Biochemist: The target is an AMIN domain-containing protein from Myxococcus: MEPSRQGGASSDVTVSSRRKTLTLVGFQPQASASRVFVRTNEPVSYSVSEQGRVVVLELENTRVDSSNNTLPLDTSFFASPVLRVDPSASGRDVRITIQLRQATPFQARQEGNVISLDFQRTGR

The starting design is a 65-residue minibinder: GFFLAQENGRLTIIAHNPSAEERKIILENSEPIEKQIRKQNLSKEEKEEQLKEFRKMVKEIKKQQ

Here is the predicted structure of the unmutated complex.
């Protein structure tokens, strides 16, 4: 059994002590789920929290470039529980705030430089 | 499929073999999508090129109706 790095939703990924950069934020509807995904230049430690209709993905020791990905991604016109994906700086971290139409189950996973949250499509 | 991403301060809109529902979403929401393109922190020329590419995508989808 392989331990988590940061007590949240970590996996077998080796994370350096270097400051990382958020390079991509994306949204993809899929047949069984709606996916919010992020990519960094190196693997990062992360945590996920949920309160009501808001899910927060925190990327540790990660910055947002001022010429990069500071605008919210509007996903409200998709047939999806996800309305908006909003990256922001939070101290030494990046916080990805995900606004939902309603509280929705999701699964988080990390594959190397990519972290994905798959939200259950409506009609549960 | 259809996806929307922001990478290096640039919005990417991909429609690869979109379903009928995805085509309808794109056609019905072309104006909000164009607004997101215009809000980007890019040069006027880069935004105009993205708008042109997106409008070409919309025109192709309309032909498939």
């Amino acid at each position: 059994m392989e331990p988590s790095r940061q007590g949240g939703a970590s996996s077998d990924v080796t994370v350096s002590s270097r400051r990382k950069t958020l390079t991509l934020v994306g949204f993809q509807p899929q047949a069984s789920a709606s996916r919010v995904f992020v990519r960094t230049n190196e693997p990062v430690s992360y945590s996920v929290s949920e309160q009501g209709r808001v899910v927060v993905l925190e990327l540790e020791n990660t910055r947002v470039d001022s010429s990069n990905n500071t605008l919210p991604l509007d996903t409200s016109f998709f047939a999806s529980p996800v309305l908006r994906v909003d990256p922001s700086a939070s101290g030494r971290d990046v916080r990805i705030t995900i606004q939902l139409r309603q509280a929705t189950p999701f699964q988080a996973r990390q594959e190397g430089n990519v972290i994905s949250l798959d939200f259950q499509r409506t009609g549960r | 499929g259809f996806f929307l991403a922001q990478e290096n301060g640039r919005l990417t809109i991909i429609a690869h073999n979109p379903s009928a529902e995805e085509r309808k979403i794109i056609l019905e929401n072309s104006e909000p999508i164009e607004k997101q393109i215009r809000k980007q922190n890019l040069s006027k020329e880069e935004k105009e090129e993205q708008l042109k590419e997106f409008r070409k995508m919309v025109k192709e989808i309309k032909k498939q109706q």

Where do they meet?

Structural biologist: The binder's first strand pairs with the target's strand at Val25 and Phe27, while its helix lies against a target loop carrying Asp74 and Phe77. All structures and binding changes here are computed, with none confirmed by measurement.

Biochemist: In the opening round, does Ala5→Trp weaken or strengthen binding?

Structural biologist: It is predicted to weaken it greatly. Ala5, on the binder's first strand, rests against target Leu24. Tryptophan also reaches target Phe37, but binder Gly9 loses its hydrogen bond to target Asn68, and binder Ile25 leaves target Phe77. The large ring may displace the binder.

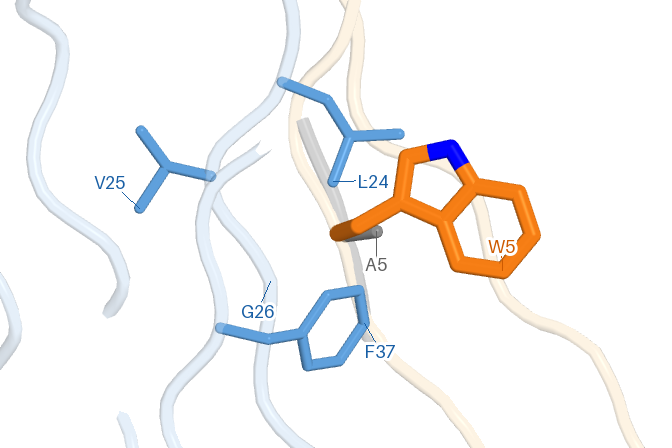
Ala5→Trp near target Leu24 and Phe37, with the old side chain gray, the new one orange and target residues blue. Dashes in these pictures mark polar contacts in a single prediction; a bond that most other predictions lack is treated as absent in the text.

Biochemist: Is Gln36→Lys harmful or helpful to the complex?

Structural biologist: Harmful, the prediction says. This helix glutamine hydrogen-bonds to the backbone of target Asp74. Lysine trades that bond for a salt bridge with Asp74 and contact with target Phe77, which apparently doesn't compensate.

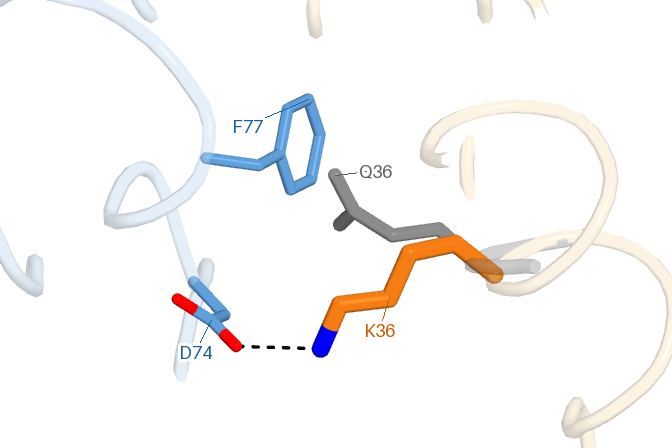
Gln36→Lys beside target Asp74 and Phe77, with the old binder laid onto the new pose.

Biochemist: Does Gln36→Arg improve binding?

Structural biologist: No, predicted binding is worse. Arginine abandons target Asp74 to touch Leu71 and hydrogen-bond to the Pro72 backbone. A long, positive side chain seems a poor fit here.

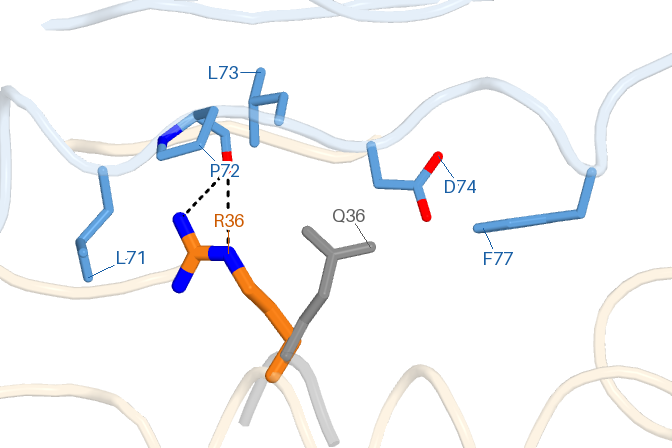
Gln36→Arg near target Leu71, Pro72 and Asp74.

Biochemist: Does Glu22→His weaken or strengthen the interaction?

Structural biologist: It weakens it in the model. Glu22, in the helix, only grazes target Pro29, whereas histidine packs against it and hydrogen-bonds to its backbone. Those gains leave the decline unexplained.

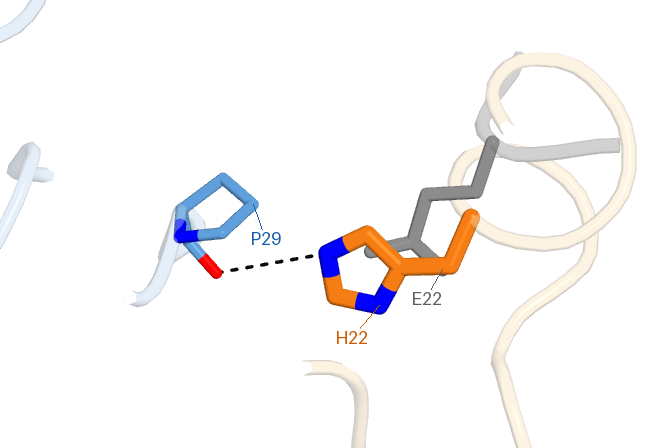
Glu22→His beside target Pro29.

Biochemist: Is Phe2→Ser harmful or helpful?

Structural biologist: Very harmful, by prediction. Phe2, on the first strand, packs against target Phe78. Serine hardly reaches it, and binder Leu4 loses Phe78 too. A small polar group probably cannot hold this hydrophobic cluster together.

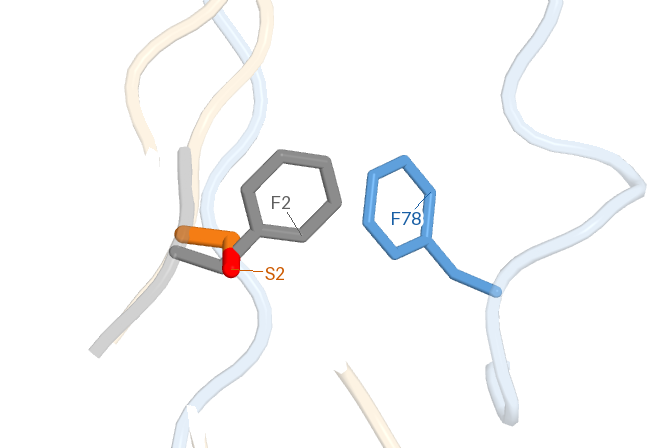
Phe2→Ser beside target Phe78.

Biochemist: Does Ala5→Gln improve binding?

Structural biologist: No, it's predicted to be roughly neutral. Glutamine rests on target Leu24 as alanine does, so a longer, flexible side chain can evidently fit. The starting sequence remains the working design.

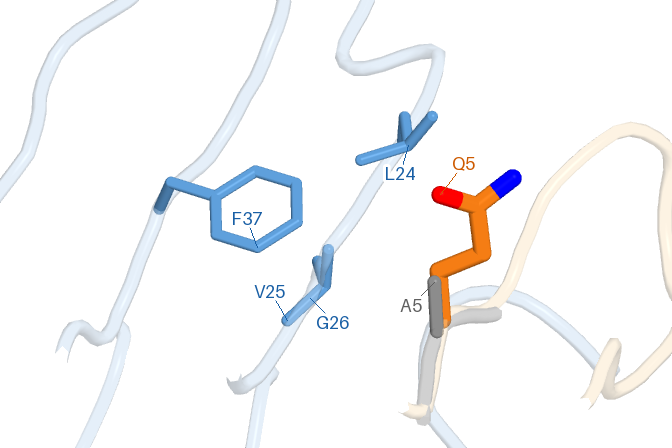
Ala5→Gln near target Leu24 and Phe37.

Biochemist: Together, do His16→Asp and Pro32→Gly weaken or strengthen binding?

Structural biologist: They strengthen predicted binding, and both enter the working design. Position 16, on the second strand, has no steady target contact either way. In the helix, Pro32 has none, and glycine just brushes target Phe77. Elsewhere, binder Phe2 gains target Pro29, Phe3 gains target Phe37 and Asn29 gains target Phe78, although binder Ile25 leaves Phe77. The binder may be settling differently, but neither swap can be credited alone.

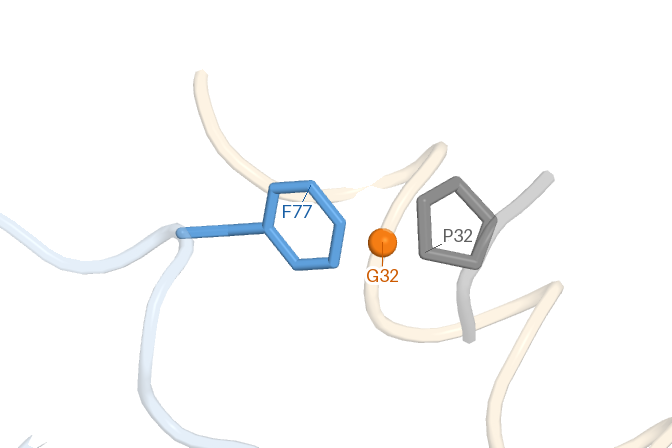
Pro32→Gly beside target Phe77.

Biochemist: Is Gln6→Met harmful or helpful?

Structural biologist: Helpful, as computed, so it is carried forward. Both residues pair through the backbone with target Val25 and lie against target Leu71 and Leu73. Methionine's nonpolar chain probably suits those leucines better than an amide does.

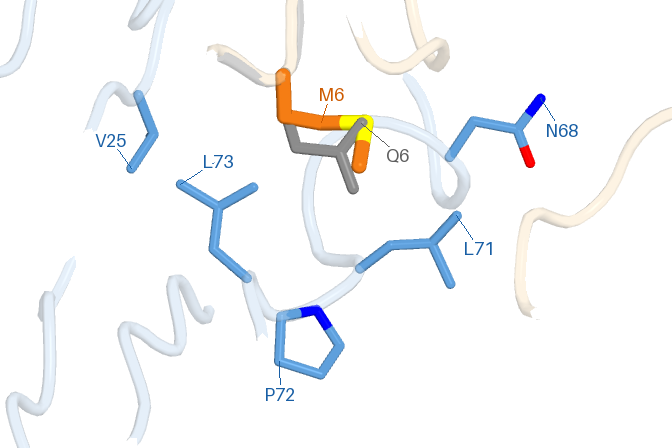
Gln6→Met near target Val25, Leu71 and Leu73.

Biochemist: Does Gly32→Ala improve binding?

Structural biologist: No, it makes predicted binding much worse. Alanine, like glycine, scarcely touches target Phe77. Yet binder Asn29 loses target Phe78 and binder Lys39 loses its salt bridge to target Asp74, while new contacts form at target Asn68. Even a methyl group may shift how the helix sits.

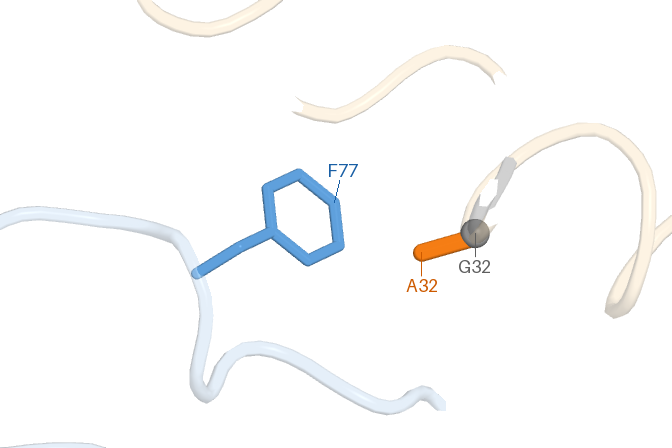
Gly32→Ala beside target Phe77, with the old binder laid onto the new pose.

Biochemist: Does Ala5→Leu weaken or strengthen binding?

Structural biologist: It is expected to weaken it. Leucine keeps target Leu24 and adds Phe37, as tryptophan does. Bulk directed toward Phe37 may crowd the paired strands.

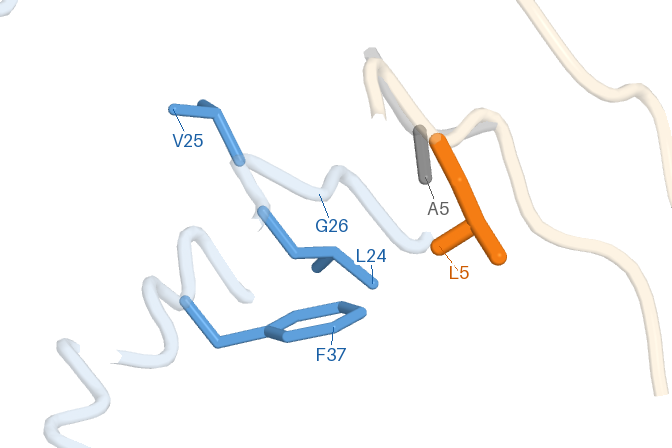
Ala5→Leu near target Leu24 and Phe37.

Biochemist: Is Ile33→Val harmful or helpful?

Structural biologist: Harmful in the model. From the helix, isoleucine touches both Phe77 and Phe78 of the target. Valine, a carbon shorter, keeps only Phe77, which likely leaves the patch underfilled.

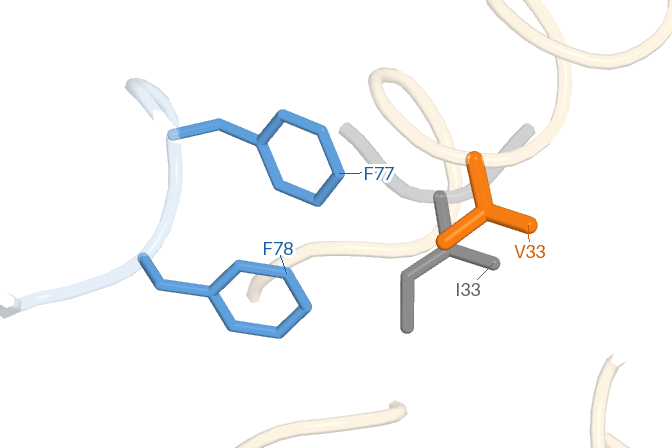
Ile33→Val beside target Phe77 and Phe78.

Biochemist: Do Ala5→Val and Met6→Tyr together improve binding?

Structural biologist: No, the prediction is worse. Valine still rests on target Leu24. Tyrosine keeps target Val25 and Leu71 but loses Leu73. That loss may matter, though the effects of these swaps can't be separated.

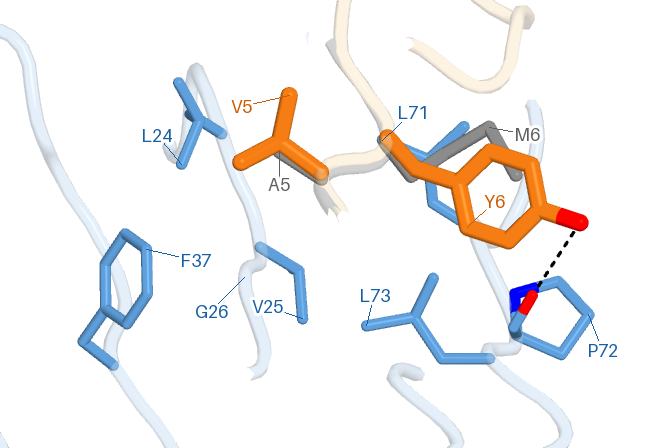
Ala5→Val and Met6→Tyr near target Leu24, Val25, Leu71 and Leu73.

Biochemist: Does Met6→Asn weaken or strengthen binding?

Structural biologist: It weakens computed binding. Asparagine preserves the pairing with target Val25 and adds a hydrogen bond to the Leu71 backbone, but it too loses Leu73. Nonpolar reach seems worth more here than the added bond.

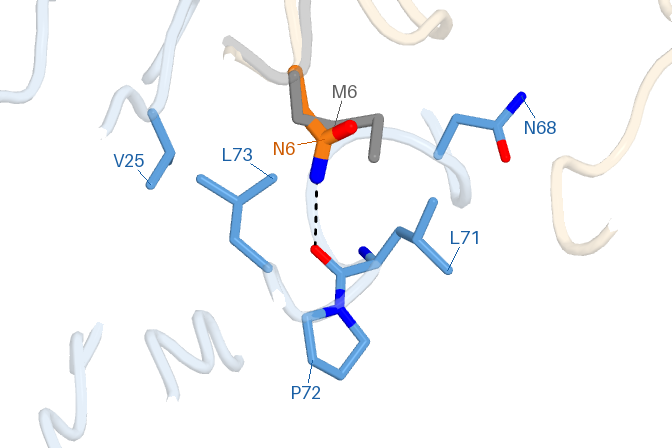
Met6→Asn near target Val25, Leu71 and Leu73.

Biochemist: Is Ile33→Trp harmful or helpful?

Structural biologist: It is predicted to be very harmful. Tryptophan still touches target Phe77 and Phe78, but the binder's strand rearranges. Although some new contacts form, Phe2, Phe3 and Leu4 lose target Pro29, Phe37 and Phe78, respectively. Taken with valine, this suggests a space sized for isoleucine.

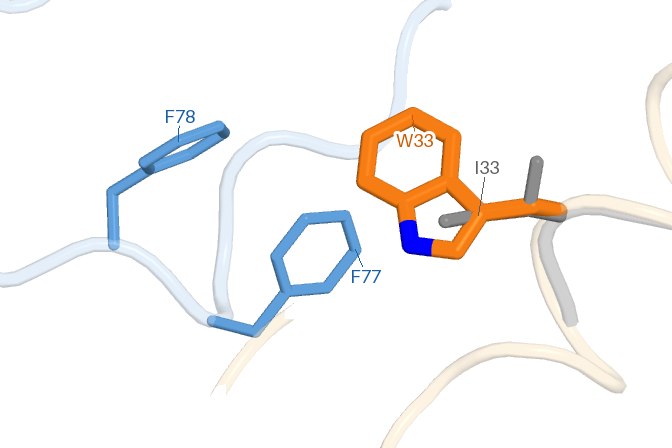
Ile33→Trp beside target Phe77 and Phe78, with the old binder laid onto the new pose.

Biochemist: Does Gln36→Leu improve binding?

Structural biologist: Yes, by prediction, and it joins the working design. Glutamine's hydrogen bonds to the target backbone at Pro72 and Asp74 go, as does binder Lys39's salt bridge. Leucine packs against Asp74 and Phe77. Lysine reaches both as well, so the advantage probably lies in being compact and uncharged beside the aromatic ring.

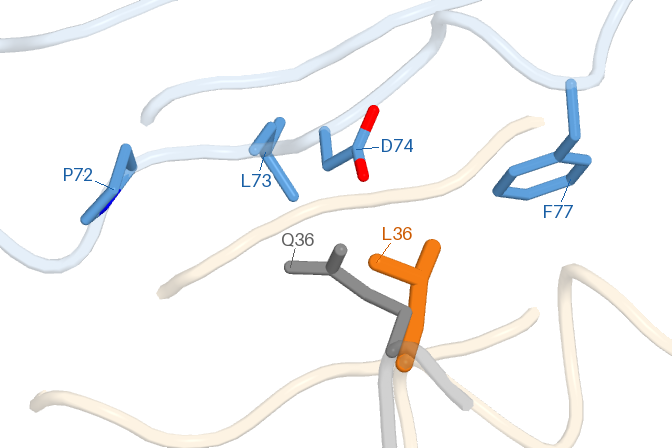
Gln36→Leu near target Pro72, Asp74 and Phe77.

Biochemist: Does Gly32→Phe weaken or strengthen binding?

Structural biologist: It sharply weakens modelled binding. The ring packs against target Asp74 and Phe77, which glycine cannot do. However, binder Ile33 loses both Phe77 and Phe78, and binder Leu36 loses Asp74. The ring may prop the helix away from the loop.

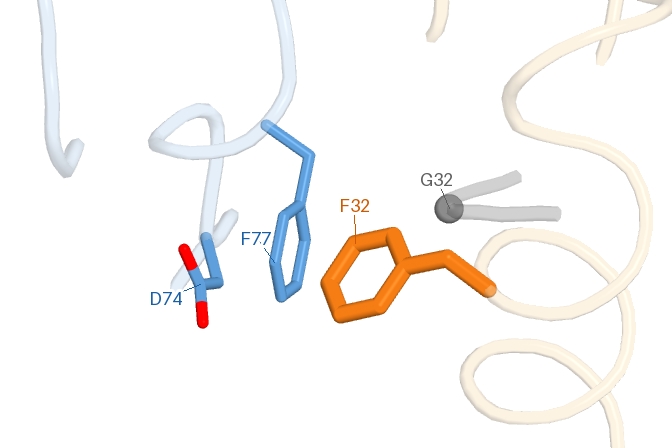
Gly32→Phe beside target Asp74 and Phe77.

Biochemist: Is Phe3→Trp harmful or helpful?

Structural biologist: Neither; the prediction is roughly neutral. Either ring on this strand lies against target Gln28 and Phe37, so the extra size seems to add little. Phenylalanine stays.

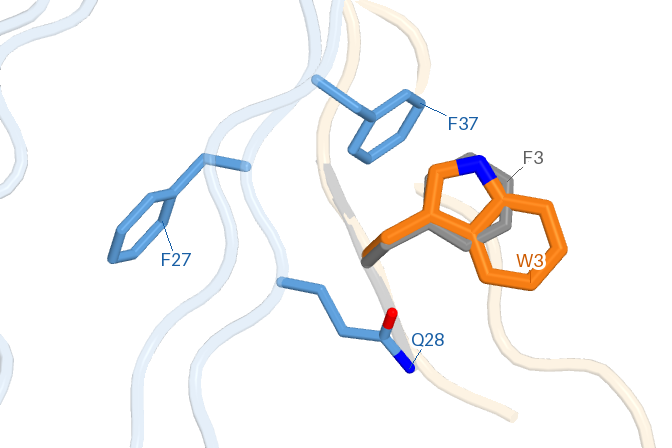
Phe3→Trp near target Gln28 and Phe37.

Biochemist: Do Leu4→Phe and Leu36→Met together improve binding?

Structural biologist: No, they make predicted binding worse. Phe4 keeps the backbone pairing with target Phe27 and the contact with Phe78, and adds packing against Phe27, Leu73 and Thr75, but binder Phe2 loses Phe78. Met36 keeps target Phe77 and lets go of Asp74, which regains its salt bridge with binder Lys39. Either swap could be responsible.

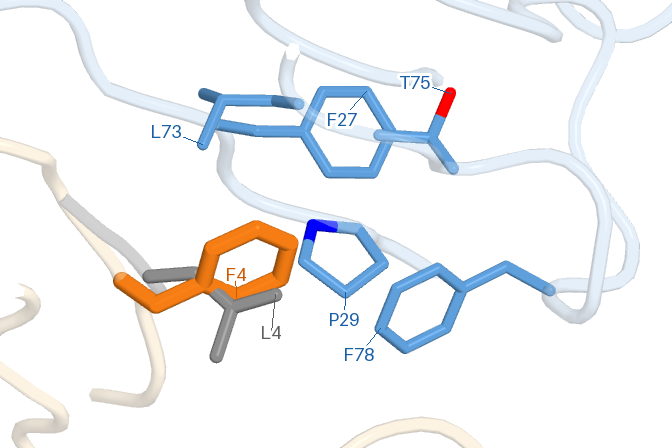
Leu4→Phe near target Phe27, Leu73, Thr75 and Phe78.

Biochemist: Which design comes out best overall?

Structural biologist: The one carrying Gln6→Met, His16→Asp, Pro32→Gly and Gln36→Leu. It is predicted to bind far better than the start, with a confidently modelled interface.

Its sequence is: GFFLAMENGRLTIIADNPSAEERKIILENSEGIEKLIRKQNLSKEEKEEQLKEFRKMVKEIKKQQ

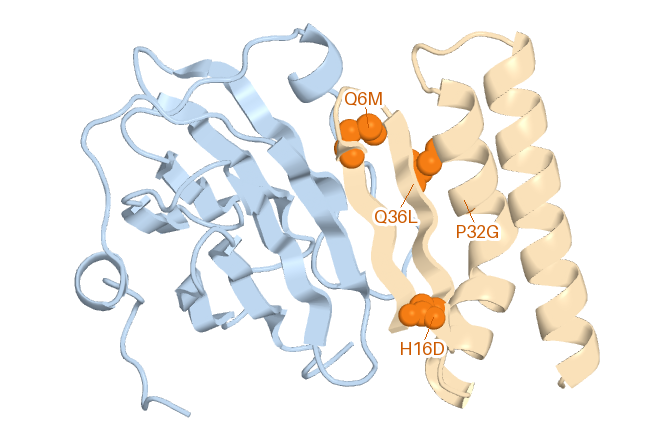
The final complex, with the target pale blue, the binder pale orange and the side chains that differ from the start as orange spheres.

Biochemist: So what does this target want from a binder?

Structural biologist: The predictions favor a strand that pairs with target Val25 and Phe27 through binder positions 6 and 4, plus snug nonpolar packing around target Phe77 and Phe78. On the strand, that means phenylalanine at 2, an aromatic ring at 3, leucine at 4, alanine or glutamine at 5, and methionine at 6 to reach target Leu73. On the helix, they favor glycine at 32, isoleucine at 33 and leucine at 36.

They disfavor serine at 2, bulky hydrophobic residues at 5, histidine at 22, even a small side chain at 32, shrinking or enlarging 33, and positive charge at 36. An added hydrogen bond or contact often accompanies weaker predicted binding, so judge each swap by what its neighbors lose as well.